Side-chain swaps in a minibinder against a Piscirickettsia adenylyltransferase

The target, a probable nicotinate-nucleotide adenylyltransferase from Piscirickettsia: MIPCVDTDTRHVALFGGTFDPIHSGHLRIAYELYQTCFFDEFAFIPCYQPVHKAENQGVPVQVRLAMLESALEATPFVIEHAEIERAGPSYAVDTLENLKKMHVKRHYYFIMGADSLLSFHKWQRFERLFELVHLVVVGRPGYVVNERSAIMAYLQGRLVDSLEQLQSEEAGLVYISPWMMLDISSTMVRERLKKNESIRYLVPEPVEQMILQLNCYK

The starting binder, 69 residues long: SRRRRRRRLALLAVLLEEMQAGNEGAEDFYKALSKYLDSDSEADLEAALSNPAQKKRYDELEAQFDASQ

Computed backbone of the complex, before any changes:
Amino acid sequence: MIPCVDTDTRHVALFGGTFDPIHSGHLRIAYELYQTCFFDEFAFIPCYQPVHKAENQGVPVQVRLAMLESALEATPFVIEHAEIERAGPSYAVDTLENLKKMHVKRHYYFIMGADSLLSFHKWQRFERLFELVHLVVVGRPGYVVNERSAIMAYLQGRLVDSLEQLQSEEAGLVYISPWMMLDISSTMVRERLKKNESIRYLVPEPVEQMILQLNCYK
Amino acid sequence: SRRRRRRRLALLAVLLEEMQAGNEGAEDFYKALSKYLDSDSEADLEAALSNPAQKKRYDELEAQFDASQ
């Protein structure tokens, strides 16, 4: 008799960002990934950012979190508070090591844009991250990943051709997806608000309402 | 609830105003507000609003958001 080992592994997507503010580009790509039915849980990870250092660029983490909560209210997505709770320098490797200690039998899939992948080799202890997670990369307008990109040296032997192939290992594989993020960024939203231009349809309606009520990003 | 959402909105508005103005009490308010948002306790809310000027501003904003509902 083969020993009965609990193999109910959960597949958890992690989408990290400042979300300053959360916008429709974030939600659109999250839904695109969600519709694959590959993940058991899809979590947004807002980072901690000291308010006093973000003059004229952002808002306090409490405001960013309130906007994120309002954006996700009617969605199946959850918020992972691990980075906010640490309240110190937010390195993905520390967050992911903590999550792996807290939860057994989970495989993590770190969602990032092509722009983030291109600089991934500059992340704190980035090689450790391959031991903790798989990478799921989505396209970002204006960014091209090719064999001349510095990161490619570290992707050798890790690239797979489908989401499903990521299940062959616990971590360390990379899927560069055909999906493209909408051409919306938090910087674009903040710049339009500074110019007193409309952000209608660039962010979810509850986020737009909160930004206007709080007079954010002016 | 609507009352709770209005209360949180007014507190966040006070925080933004304090930070943008660079007021000396902004850091203390930031910490007290963070504690209240984690605990959702009336004691933490009372502590967060212990500064009379911030309390006054909060009351004005809460009334403002109530009228806009």

The site centers on two target helices, one carrying Q62, V63, E69 and E73, the other M210, Q213 and L214, with P60 in an adjoining loop. The binder's first helix lays L9, L12, L15 and L16 across this surface, while its R5 and R8 form salt bridges with target E73 and E69. Its second helix contributes Y30, S34 and L37 around target Q62, and its fourth rests F65 on target Q213. All structures and outcomes here are computed, and none comes from an assay. Each variant is compared with the baseline, the best design up to that point.

With Y30→Q in the second helix, the binder is predicted to bind far more strongly. The tyrosine hydrogen-bonds to target Y48 and touches V51 and Q62, whereas glutamine concentrates on Q62, lying against it and hydrogen-bonding to it. Two amides can offer each other both donors and acceptors, which may explain the gain despite the loss of binder R8's salt bridge. This becomes the baseline.

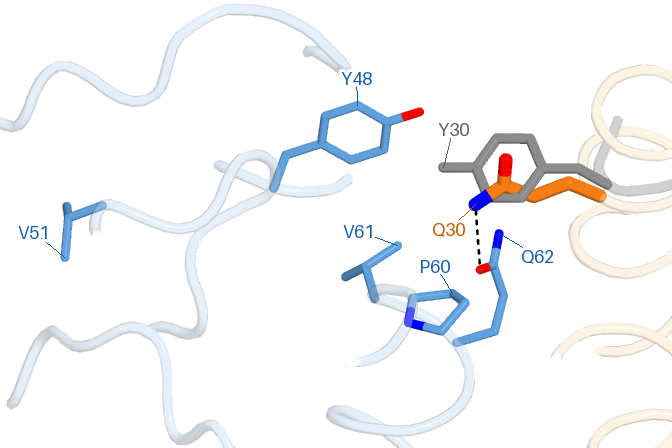
Y30→Q near target Y48, V51 and Q62, with the old side chain gray, the new one orange and target residues blue. Each close-up shows one of several predicted models, with close polar atoms joined by dashes; some don't hold up in repeat predictions, and the text doesn't count them.

Carrying F65→Y, the binder forms a modelled interaction that about matches the baseline's. The ring stays against target Q213, and the new hydroxyl bonds to that residue's backbone. The bond may only repay the cost of taking both groups out of water, and F65 stays.

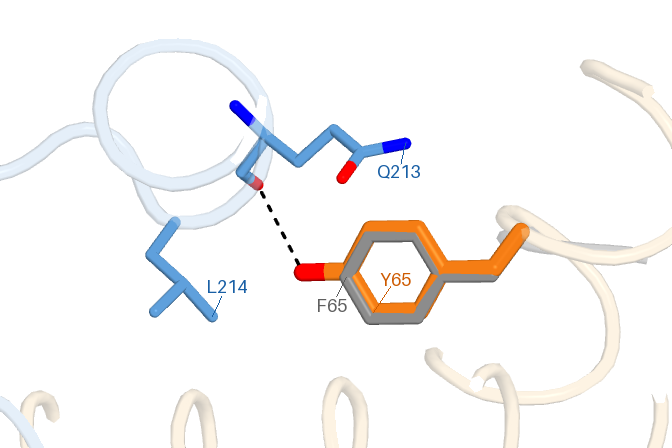
F65→Y beside target Q213 and L214.

For A13→M in the first helix, the predicted verdict is neutral. Alanine only grazes target L214, while methionine reaches it properly. That extra nonpolar contact apparently adds little, so the swap is not kept.

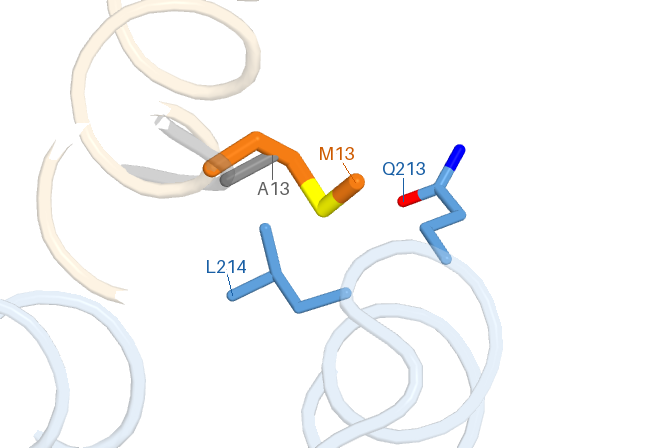
A13→M beside target Q213 and L214.

Incorporating L9→F and A13→T is expected to reduce affinity sharply. The ring keeps leucine's contacts with target M210 and L214 and adds Q213, while threonine remains marginal to L214. Binder R8 regains its salt bridge, but F65 leaves Q213. The ring could be crowding F65, or the beta-branched threonine could be straining the helix.

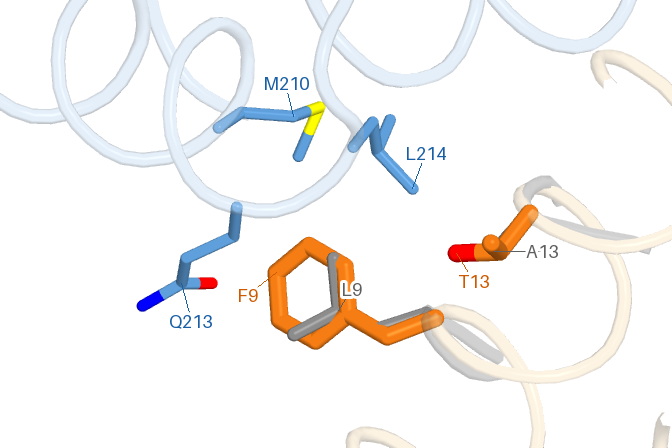
L9→F and A13→T near target M210, Q213 and L214.

With L9→I and Q30→Y, predicted binding is far weaker. Isoleucine adds target Q213 to leucine's contacts, and tyrosine returns to Y48 and V51, still touching Q62 but without the hydrogen bond. The pose shifts and R8's salt bridge reappears. Losing the glutamine is the natural suspect, given the first variant, though isoleucine may share the blame.

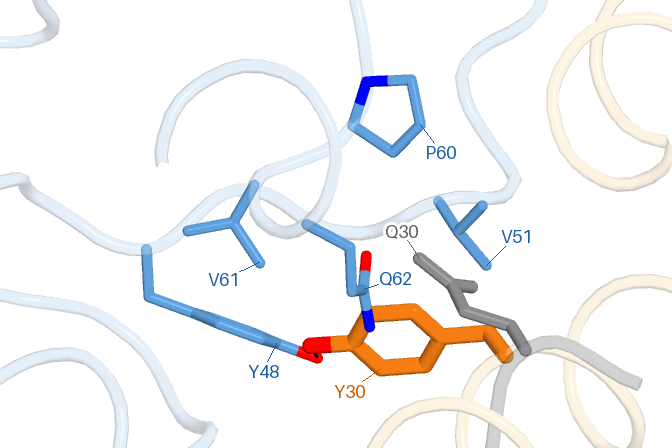
Q30→Y among target Y48, V51, V61 and Q62.

Carrying Q30→N, the binder forms a weaker modelled interaction than the baseline. Asparagine has the same amide on a chain one carbon shorter, and it loses the hydrogen bond and nearly all contact with target Q62. Reach evidently matters along with chemistry.

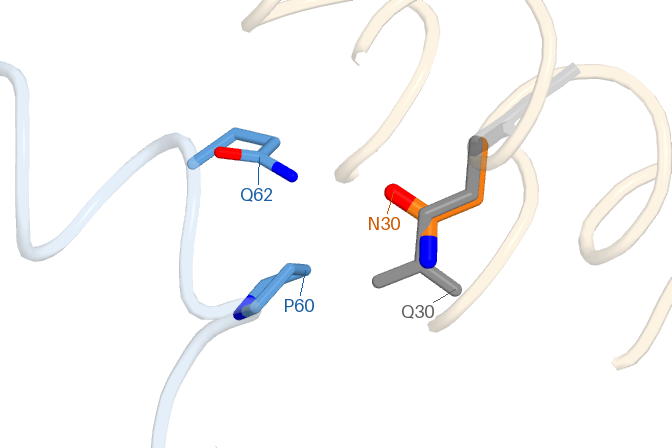
Q30→N near target P60 and Q62.

For L37→Y with F65→L, the predicted verdict is strongly unfavorable. Binder position 37 leaves target Q62 to lie against E69 and hydrogen-bond to it, while the leucine replacing F65 hardly reaches target Q213. Two established contacts fade together, so their costs can't be separated.

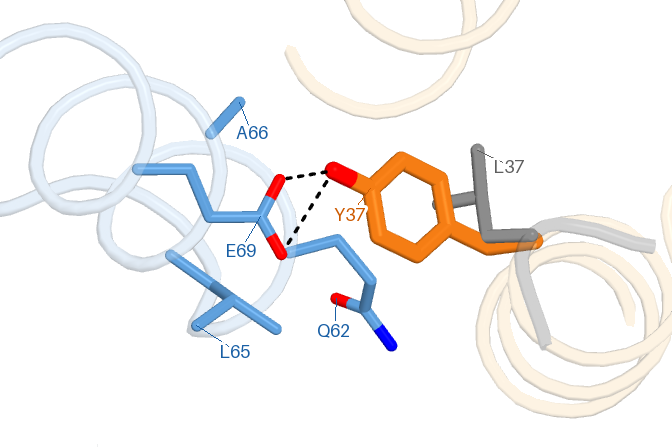
L37→Y near target Q62, L65, A66 and E69.

Incorporating L15→R is expected to reduce affinity greatly. Leucine sits against target P60 and Q62, and with arginine the binder has no reliable placement at all. Pushing a long, charged side chain into a snug, uncharged contact is a plausible cause.

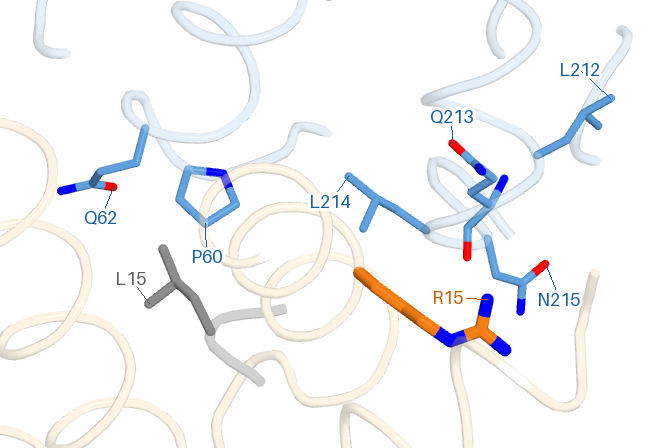
L15→R near target P60 and Q62, with the variant laid onto the earlier design's pose.

With A13→L and L16→Y, the binder is predicted to bind more weakly. The new leucine reaches target L214. Tyrosine keeps target V59 and P60, gains C216 and a hydrogen bond to the Y217 backbone, but gives up V63 and L214. Since methionine is harmless at 13, I suspect the ring.

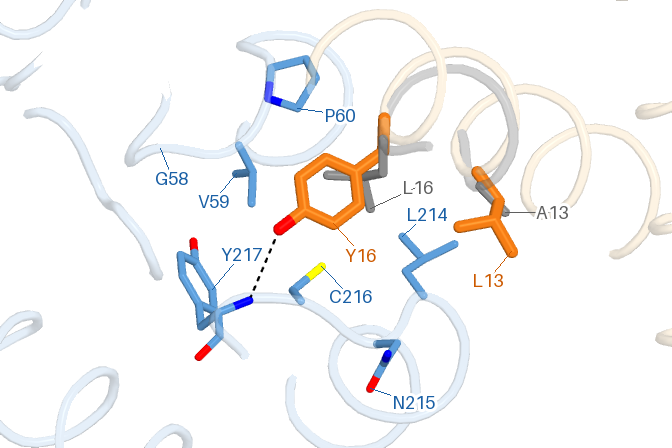
L16→Y and A13→L near target V59, P60, L214, C216 and Y217.

Carrying R5→K and L9→F, the binder forms a weaker modelled interaction. In this baseline R5 only brushes target Q213, and lysine finds no lasting partner. Phenylalanine meets target M210 and L214 just as leucine does, so the contacts don't explain the drop. Both variants with F9 lose, though neither tests it alone.

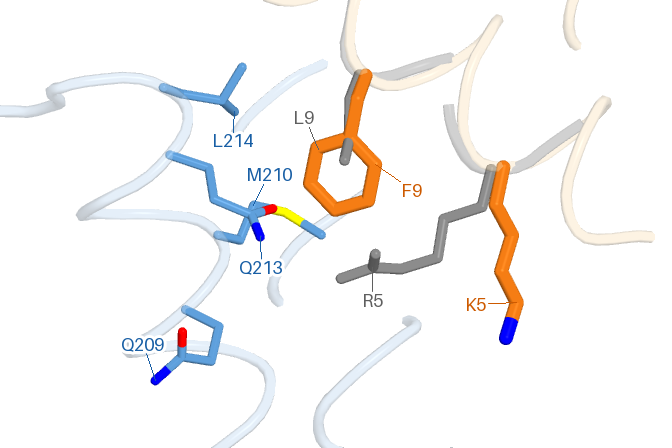
L9→F and R5→K near target Q209, M210, Q213 and L214.

For L9→K with L16→M, the predicted verdict is neutral. Lysine trades target M210 and L214 for contact and a hydrogen bond with Q213. Methionine keeps target V59 and V63 and exchanges P60 and L214 for C216, while binder Q20 gains a bond to the backbone of target N215. Gains and losses may cancel, and the baseline stands.

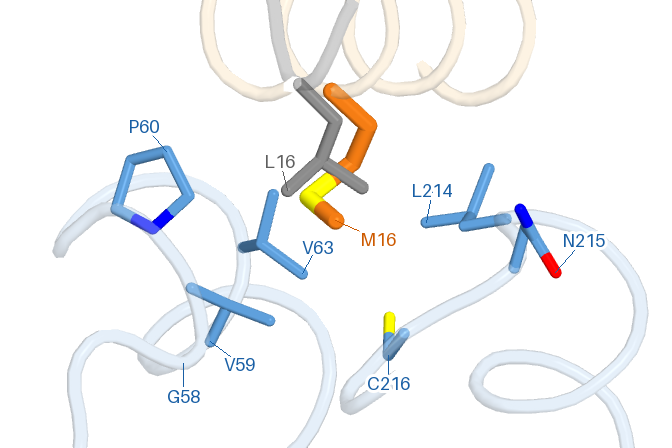
L16→M among target V59, P60, V63, L214 and C216.

Incorporating L16→F is expected to reduce affinity. Like tyrosine, this ring touches target V59, P60 and C216 and abandons V63 and L214. Binder L9 picks up Q213, but L12 loses L214 and F65 loses Q213. This single swap suggests that a rigid ring fits poorly where leucine or flexible methionine can reach V63.

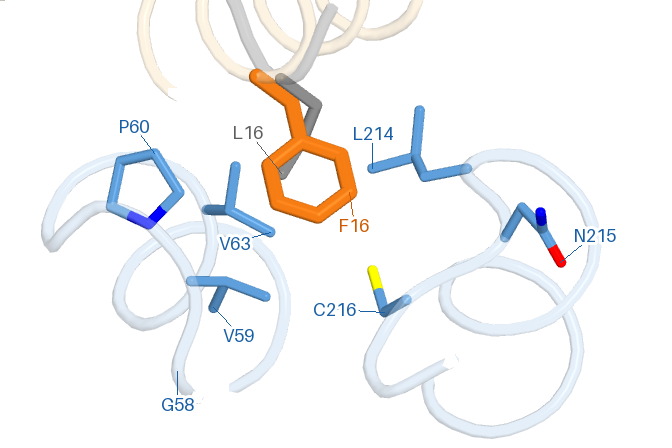
L16→F among target V59, P60, V63, L214 and C216.

With L12→Y, predicted binding is about as strong as the baseline's. Tyrosine keeps target V63 and L214 and trades Q62 for A66. There seems to be room for a ring here but no reward, so leucine stays.

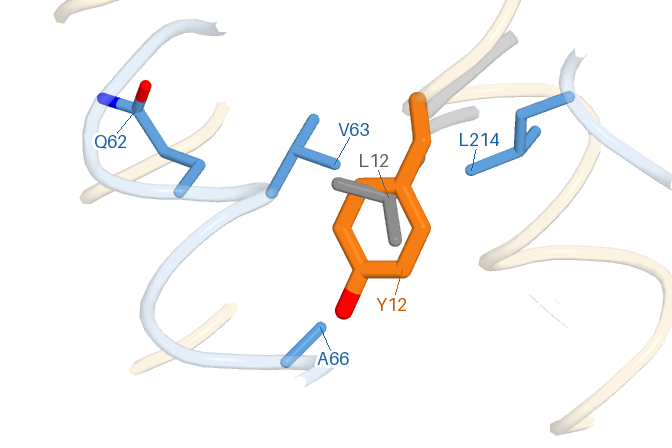
L12→Y among target Q62, V63, A66 and L214.

Carrying L16→Y and L37→F, the binder forms a weaker modelled interaction. Tyrosine again leaves target V63 and L214 for C216 and the Y217 backbone, and phenylalanine loses leucine's hold on target Q62 without finding another. Binder L9 gains Q213 while L12 loses L214. Either ring could be responsible.

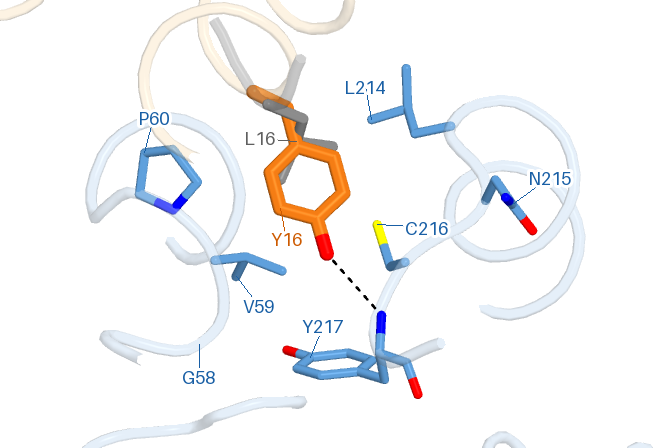
L16→Y near target V59, P60, C216 and Y217.

For L12→I with L37→A, the predicted verdict is strongly unfavorable. Isoleucine retains target Q62, V63 and L214, whereas alanine makes no lasting contact. Uncovering Q62 is a likely cost, although isoleucine also suits a helix less well than leucine.

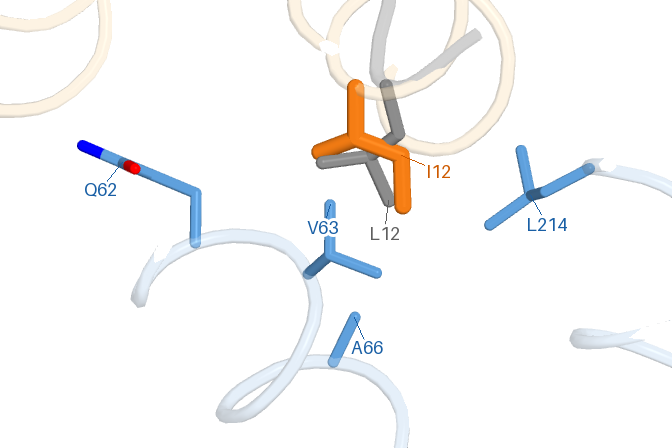
L12→I among target Q62, V63, A66 and L214.

Incorporating A13→P and F65→A is expected to reduce affinity severely. The original residues skim target L214 and rest on Q213, respectively, and the variant cannot be placed with confidence. Proline tends to break a helix and alanine removes the whole ring, so either could be the cause.

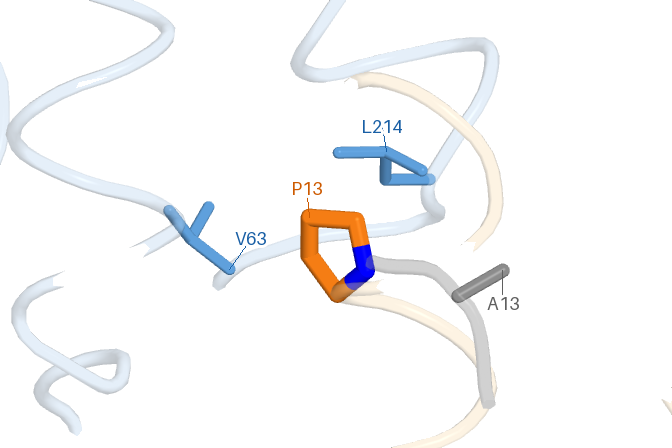
A13→P near target V63 and L214, with the variant laid onto the earlier design's pose.

With A13→K and D38→I, the binder is predicted to bind more strongly. Lysine lies against target L214, presumably through its hydrocarbon stem, and isoleucine reaches target H81 where aspartate has no steady partner. Binder R4 and R8 gain salt bridges to target E69 and R5 bonds to the P206 backbone, while L16 loses V59 and L214 and F65 loses Q213. Both swaps make the binder more positive, which may suit the target's nearby glutamates, but neither can be credited alone. Both are kept.

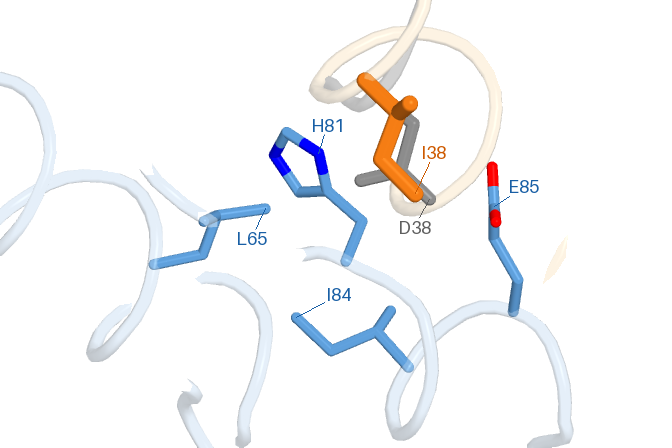
D38→I near target L65, H81, I84 and E85, with the old binder laid onto the new pose.

The best design overall combines Y30→Q, A13→K and D38→I, and is predicted to bind far better than the start, with a confidently modelled interface: SRRRRRRRLALLKVLLEEMQAGNEGAEDFQKALSKYLISDSEADLEAALSNPAQKKRYDELEAQFDASQ

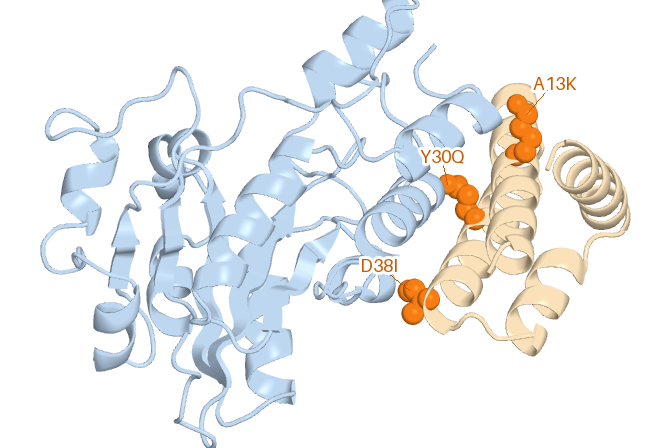
The final complex, with the target pale blue, the binder pale orange and the side chains that differ from the start as orange spheres.

The predictions favor a binder that surrounds target Q62, with glutamine at 30 long enough to hydrogen-bond to it, S34 adding another bond, and leucine at 37 against its side. Along the first helix they favor leucines at 9, 12, 15 and 16 covering target P60, V63, M210 and L214, though tyrosine is tolerated at 12, as is the pairing of K9 with M16. At the edges they favor K13 together with I38, against target L214 and H81, in a design whose R4 and R8 pair with target E69.

The predictions argue against arginine at 15, asparagine or tyrosine at 30, and aromatic rings at 16. On the weaker evidence of paired swaps, they also discourage phenylalanine at 9, proline at 13, replacing L37 and shrinking F65. An added hydrogen bond or salt bridge is not enough to expect tighter binding here, especially when it comes at the expense of contact with target Q62 or V63.